# Substitutions in a minibinder against a DUF6968 domain-containing protein

The target was a DUF6968 domain-containing protein from unclassified Hyphomicrobiales.

Target sequence: MLKRRLNLKIQNSLLFVDIRVFPPRESDGCWMCRYEIEWPEGRQTMEAGGSDSVQSLIGALQMIGADLYTSSYHRNGELQSLGDGWTGYGFPVPYNLRDALIGEDARFF

Starting minibinder: NDLDSVPFAFLYDSPEYGGIILKIYRMTDEGDKNAKEIEYLVKFIVNGEPYEGTFTVPADSSKKEIKKAAEEAVEEVIEKLQ

A model of the two together, with the target as the first chain:
């Protein structure tokens, strides 16, 4: 299981956004990679599909990136960068969202 | 438990927009074991704006068949943007 925690600053509170990615599994002729994002309003769960285990994992990472960058927390400047010299969240996005990436996310993904 | 009802998603290489995410949600209740068809909702984002469509497949459709049906529904929505 892969894990990452991001910081969320909402006015006078520090909250956390826990992100989990589970091992890809074969299901019904395709590979599915489950991920979870623990938003303050509730857990988001999704299964990312792909033609092999690697593609489903890459897809899950890109879907997480897309979910973070399209969130109100990102738009409002509340979701903090990964830190330690990395501006951004450390997740890639699909091609159509590439212009949303910031900092090191934009340089490496 | 309802973990089997988890929505699923695929990357789709749209001819016009490149790689986009298709998020697929089941609309037909899983408790209806007599349903011969299942209705799904597909959500996607292009040009920074959200769109959605619906489609139906036979209840015994594979994830691969559901993906293909979702892609066709997405392209119908995209054609209306032209």
């Amino acid at each position: 299981m892969l894990k990452r925690r991001l910081n969320l600053k909402i006015q006078n509170s520090l909250l956390f956004v826990d992100i989990r990615v589970f091992p890809p599994r074969e299901s019904d002729g395709c590979w599915m990679c489950r991920y979870e994002i623990e938003w303050p309003e509730g857990r988001q769960t999704m299964e990312a599909g792909g033609s092999d285990s690697v593609q489903s994992l890459i897809g899950a990472l890109q879907m997480i990136g897309a979910d973070l960058y399209t969130s109100s927390y990102h738009r409002n400047g509340e979701l903090q960068s990964l830190g330690d010299g990395w501006t951004g969240y450390g997740f890639p996005v699909p091609y159509n969202l590439r212009d949303a990436l910031i900092g090191e996310d934009a340089r490496f993904f | 438990n309802d973990l089997d009802s988890v929505p699923f998603a695929f990357l789709y290489d749209s001819p016009e927009y490149g790689g986009i995410i298709l998020k697929i949600y089941r609309m037909t209740d899983e408790g209806d074991k007599n349903a011969k068809e299942i209705e799904y909702l597909v959500k996607f984002i292009v040009n920074g704006e959200p769109y959605e469509g619906t489609f139906t497949v036979p209840a015994d459709s594979s994830k691969k068949e559901i993906k293909k049906a979702a892609e066709e529904a997405v392209e119908e929505v995209i054609e209306k943007l032209q």

All structures were predicted by computer, and the effect of each substitution was inferred from those predictions rather than measured.

## Trial 1

K64→P raised predicted affinity and became the current lead. The lysine, in the binder's first helix, had made no consistent contact, whereas proline rested against target G29 and C30. Its compact, rigid ring may have suited both this shallow patch and the start of a helix. Target M32 also changed partners, from binder F8 to F10.

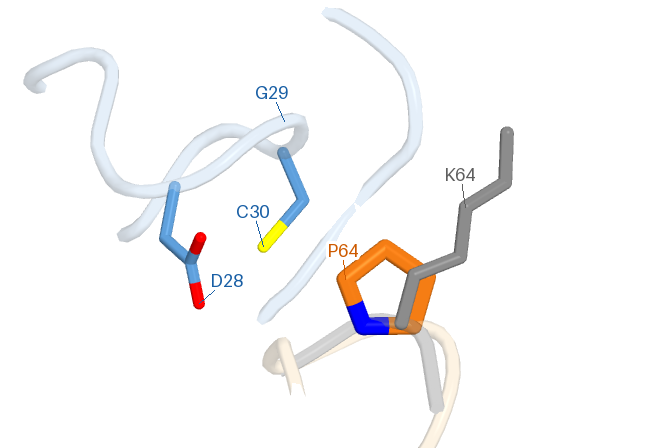
K64→P beside target D28, G29 and C30, with the old side chain gray, the new one orange and target residues blue. Each close-up shows one of several predicted models, with close polar atoms joined by dashes; the text goes by what most predictions agree on, which may be fewer bonds.

## Trial 2

L3→K + I20→K sent computed binding sharply down. Binder loop position 3 stayed free of the target with either residue. In the second strand, I20 had leaned on target N96, which lysine only grazed, and binder G19 and I45 lost their hydrogen bonds to N96. Position 20 was the likelier cause, though it was not tested alone.

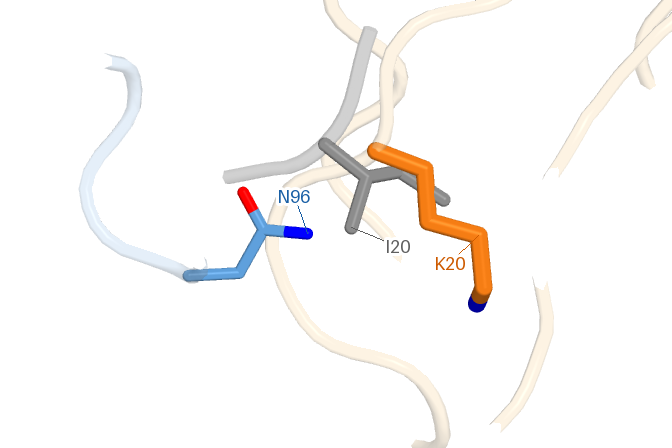
I20→K beside target N96.

## Trial 3

F10→M made a much poorer predicted binder. From the binder's first strand, phenylalanine had covered target C30, M32 and G49, while methionine found no lasting contact. Glycine leaves a strand's backbone exposed, and a flat ring probably covered that surface better than a flexible chain could.

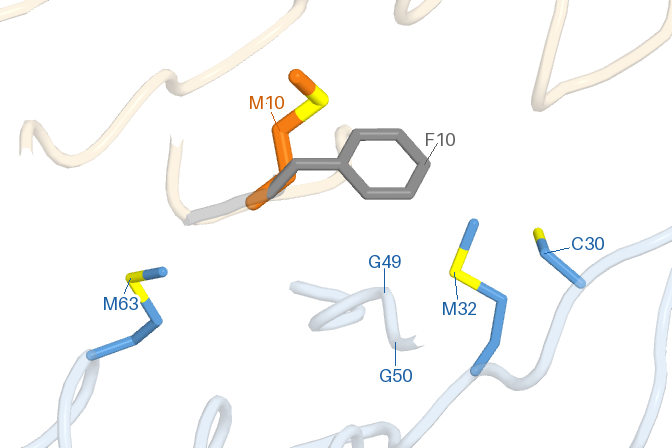
F10→M with target C30, M32, G49, G50 and M63.

## Trial 4

A9→E ranked far worse. Binder A9 had paired its backbone with target strand residues E47 and G49, its methyl group touching M46 and M63. Glutamate kept the pairing, reached target A48 and hydrogen-bonded to Y35, but binder F10 lost target M32. Burying a larger, charged group between methionines plausibly cost more than the new contacts returned.

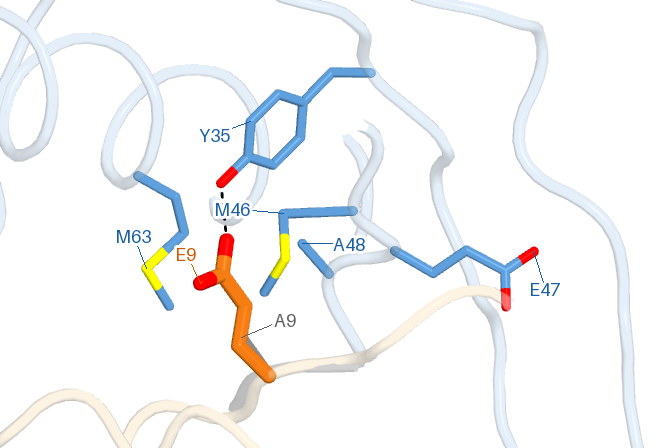
A9→E among target Y35, M46, E47, A48 and M63.

## Trial 5

With F8→M + K23→G, predicted affinity was lower. In the binder's first strand, position 8 traded contact with target E47 for M32. In the second, K23 had lain along target M46 and formed a salt bridge with D67; glycine lost the bridge and most of that packing. This could explain the drop, but the pair was not separated.

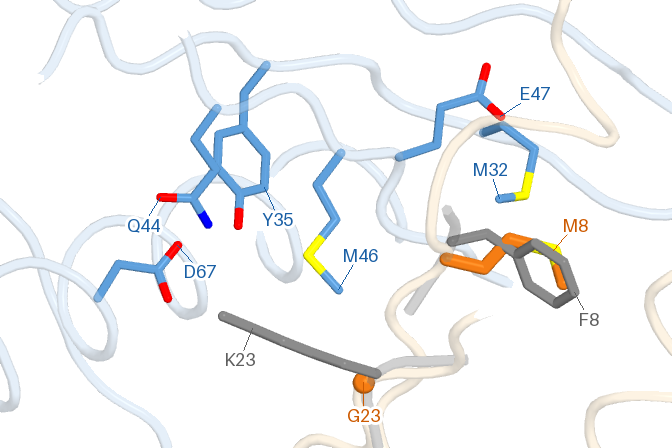
F8→M + K23→G near target M32, M46, E47 and D67.

## Trial 6

L3→F left computed binding about level, and the current lead stayed. Neither side chain engaged the target from the binder's N-terminal loop, so the added ring apparently had nothing to cover.

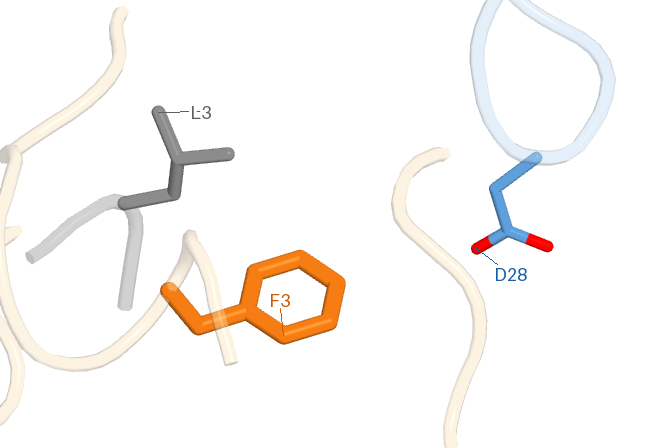
L3→F and target D28, with the old binder laid onto the new pose.

## Trial 7

F8→L + K63→R gave a poorer predicted binder. Leucine only brushed target M32, M46 and E47. In the binder's helix, arginine kept lysine's contacts with target D28, C30 and M32, adding a hydrogen bond to S27 and salt bridges to D28 and E47. However, binder A9 lost target M46, and G19 its backbone bond to N96. The extra polar contacts evidently did not compensate, though neither substitution could be blamed alone.

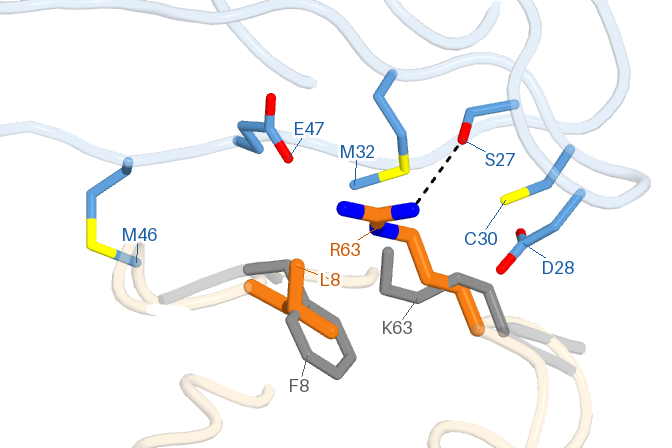
F8→L + K63→R with target S27, D28, C30, M32, M46 and E47.

## Trial 8

I21→V + Y25→E, both in the binder's second strand, ranked about the same and were not kept. Valine preserved isoleucine's contacts with target M63 and P94, which binder L11 now also reached. Glutamate gave up only tyrosine's marginal touch on target M46. A smaller branched side chain seemed sufficient at position 21.

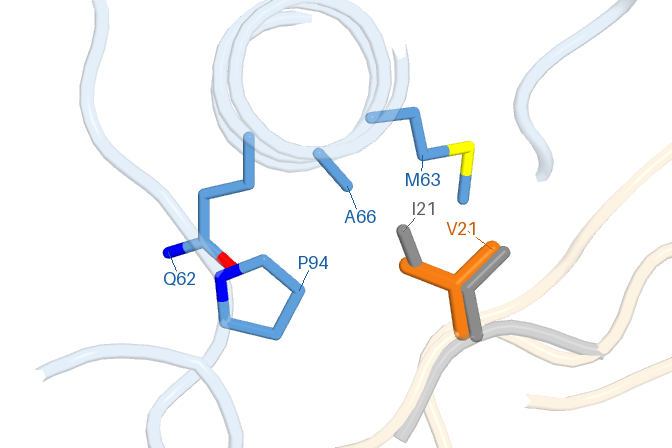
I21→V near target Q62, M63, A66 and P94.

## Trial 9

Predicted affinity hardly moved with L11→I, which was not adopted. From the binder's first strand, leucine had skimmed target G59, Q62, M63 and P94, while isoleucine settled on M63. Binder G19 and I45 lost their hydrogen bonds to target N96, so either the firmer packing offset that loss or those bonds mattered little.

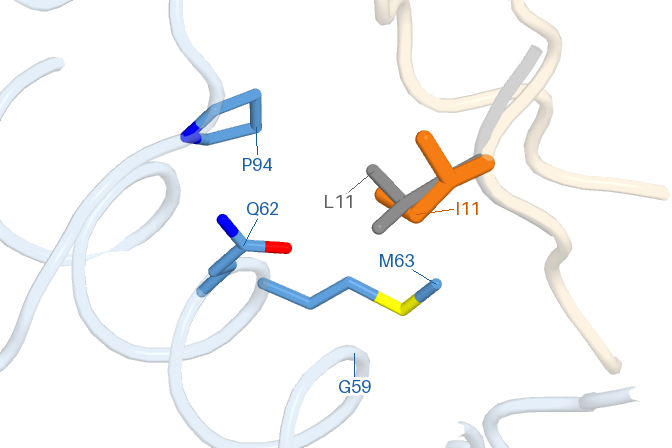
L11→I facing target G59, Q62, M63 and P94.

## Trial 10

Computed binding fell steeply with K23→V + V46→N. Valine at binder position 23 touched target M46 and M63 but could not form the salt bridge to D67. Position 46, in the binder's third strand, stayed at the fringe of target N96. Binder A9 also lost target M46, and F10 and K63 lost M32. Losing the lysine again coincided with a drop, although asparagine, a poor strand former, may have contributed.

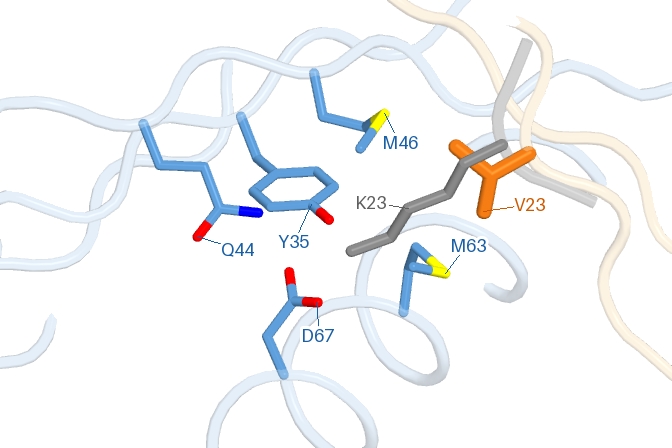
K23→V near target M46, M63 and D67.

## Trial 11

L11→I + Y12→W made an equally ranked predicted binder and were left behind. Isoleucine met target Q62 and M63, while neither aromatic residue at binder position 12 engaged the target. Binder G19 and I20 lost contacts with target N96, again without an evident net penalty.

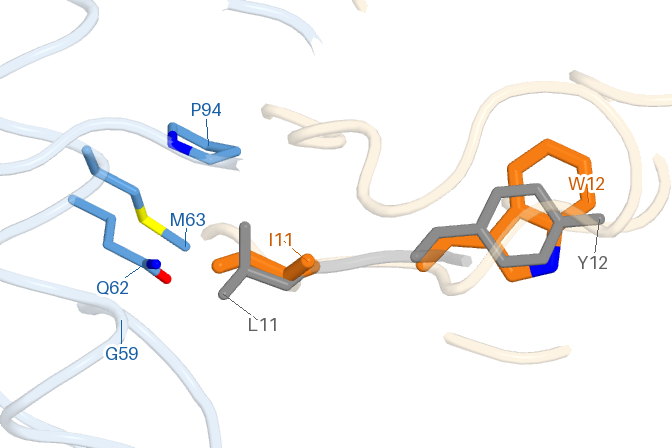
L11→I + Y12→W with target G59, Q62, M63 and P94.

## Trial 12

P7→V + I20→Q ranked far worse. Binder P7, just before the first strand, had rested on target M46 and bonded to the E47 backbone, while I20 had touched N96. The variant could not be placed reliably on the target, so its contacts were unknown. Losing proline's rigidity or isoleucine's strand preference could each have mattered.

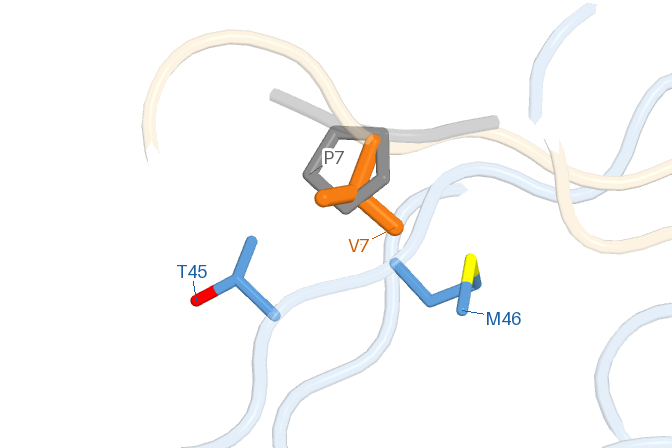
P7→V beside target T45 and M46.

## Trial 13

Predicted affinity was much lower for F8→L + F10→R, and the binding geometry was too uncertain to read. The substitutions removed the binder rings that had lain against target E47 and against C30, M32 and G49. The result was consistent with trial 3's suggestion that position 10 needed its ring, though leucine at 8 may have shared the blame.

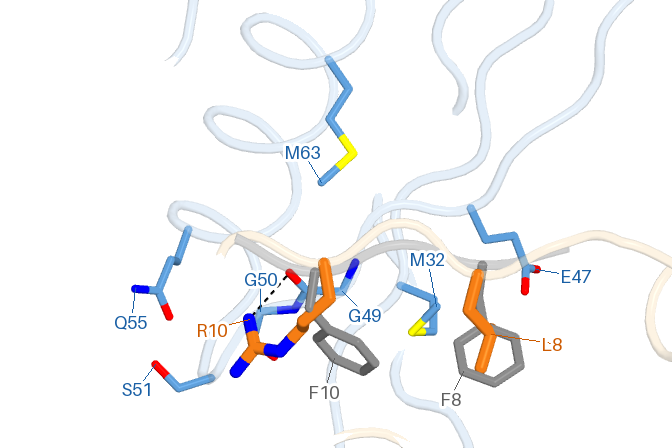
F8→L + F10→R near target M32, E47, G49 and M63.

## Trial 14

F8→I + A9→G ranked better and became the current lead, retaining P64. Binder position 8 moved from target E47 onto M32, which F10 released. Glycine gave up alanine's contacts with target M46 and M63 but kept the backbone pairing with E47 and G49. Binder L11 now reached target G59, and G19 gained a backbone bond to Y95. Removing the methyl may have let the binder sit closer, while branched isoleucine favored the strand, but their contributions were not separated.

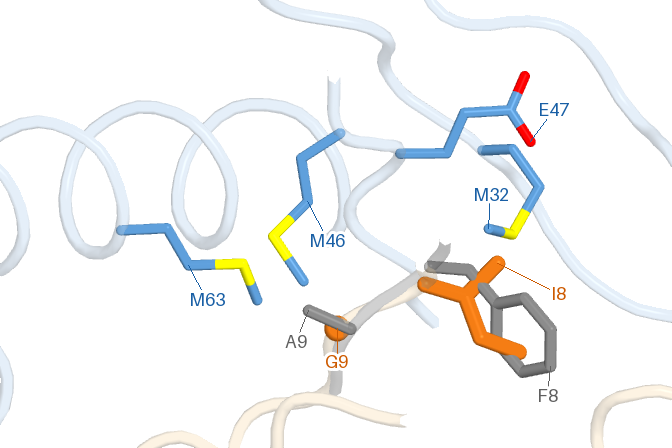
F8→I + A9→G with target M32, M46, E47 and M63.

## Trial 15

D4→Y + I20→L brought computed binding down. Binder loop position 4 made no regular contact before or after. Leucine only grazed target N96, and neighboring binder G19 lost its backbone bonds to Y95 and N96. Like lysine and glutamine, leucine lacks isoleucine's branch next to the backbone, which may have held this strand in shape.

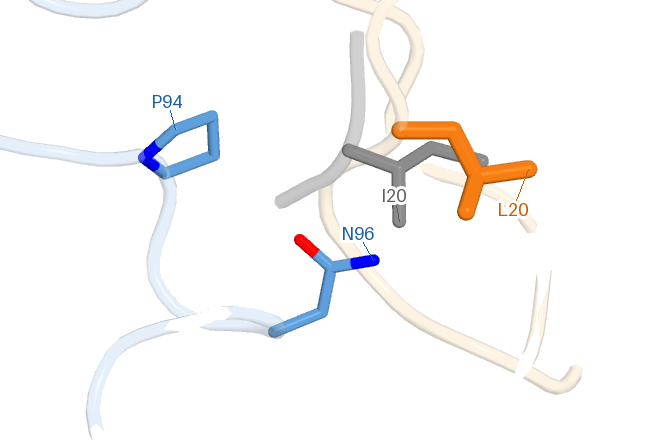
I20→L beside target P94 and N96.

## Trial 16

S62→T + K63→I produced essentially no change in predicted affinity and were not kept. Binder loop position 62 remained at the edge of target D28. Isoleucine kept the backbone hydrogen bond to D28 and the packing against D28 and C30, but lost the salt bridge and M32. Binder P64 also slipped off target G29 and C30, while V6 regained E47. The contacts did not explain why those losses cost so little.

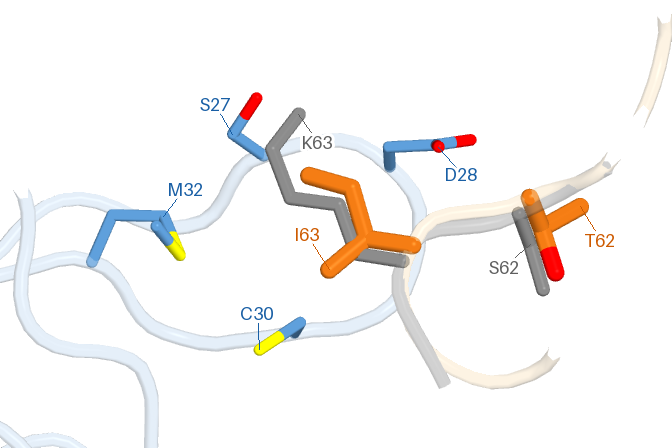
S62→T + K63→I with target S27, D28, C30 and M32.

## The final design and what the target favors

The best design came from trial 14. It carried F8→I + A9→G + K64→P, ranked far better than the start and had a confidently predicted interface.

Final sequence: NDLDSVPIGFLYDSPEYGGIILKIYRMTDEGDKNAKEIEYLVKFIVNGEPYEGTFTVPADSSKPEIKKAAEEAVEEVIEKLQ

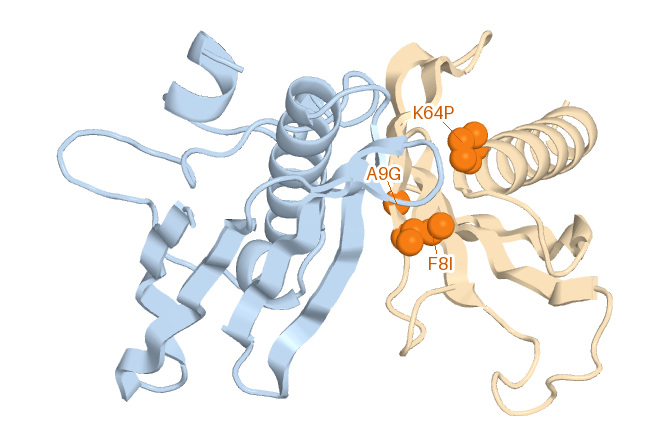
The final complex, with the target pale blue, the binder pale orange and side chains that differ from the start as orange spheres.

The predictions favor a binder that pairs its backbone with the target's strand at E47 and G49, through binder positions 7 and 9. Position 9 suits a very small residue, and position 10 a phenylalanine over target G49. Isoleucine at 8, against target M32, did well together with glycine at 9, while binder V6 and P7 covered target M46.

Around this strand, the predictions favor aliphatic side chains at binder positions 11 and 21 facing the target's helix, lysine at 23 opposite target D67, and proline at 64 near target G29 and C30. Isoleucine at 20 appears to support the backbone bonds from binder G19 to the target's Y95–N96 loop. The evidence for P7, I20 and K23 came only from paired substitutions.

The changes to avoid, by these predictions, are a large charged residue at binder position 9, removal of the ring at 10, and probably replacement of I20 or K23. Charge at 63 appeared dispensable, and larger aromatics at 3 and 12 brought no computed gain.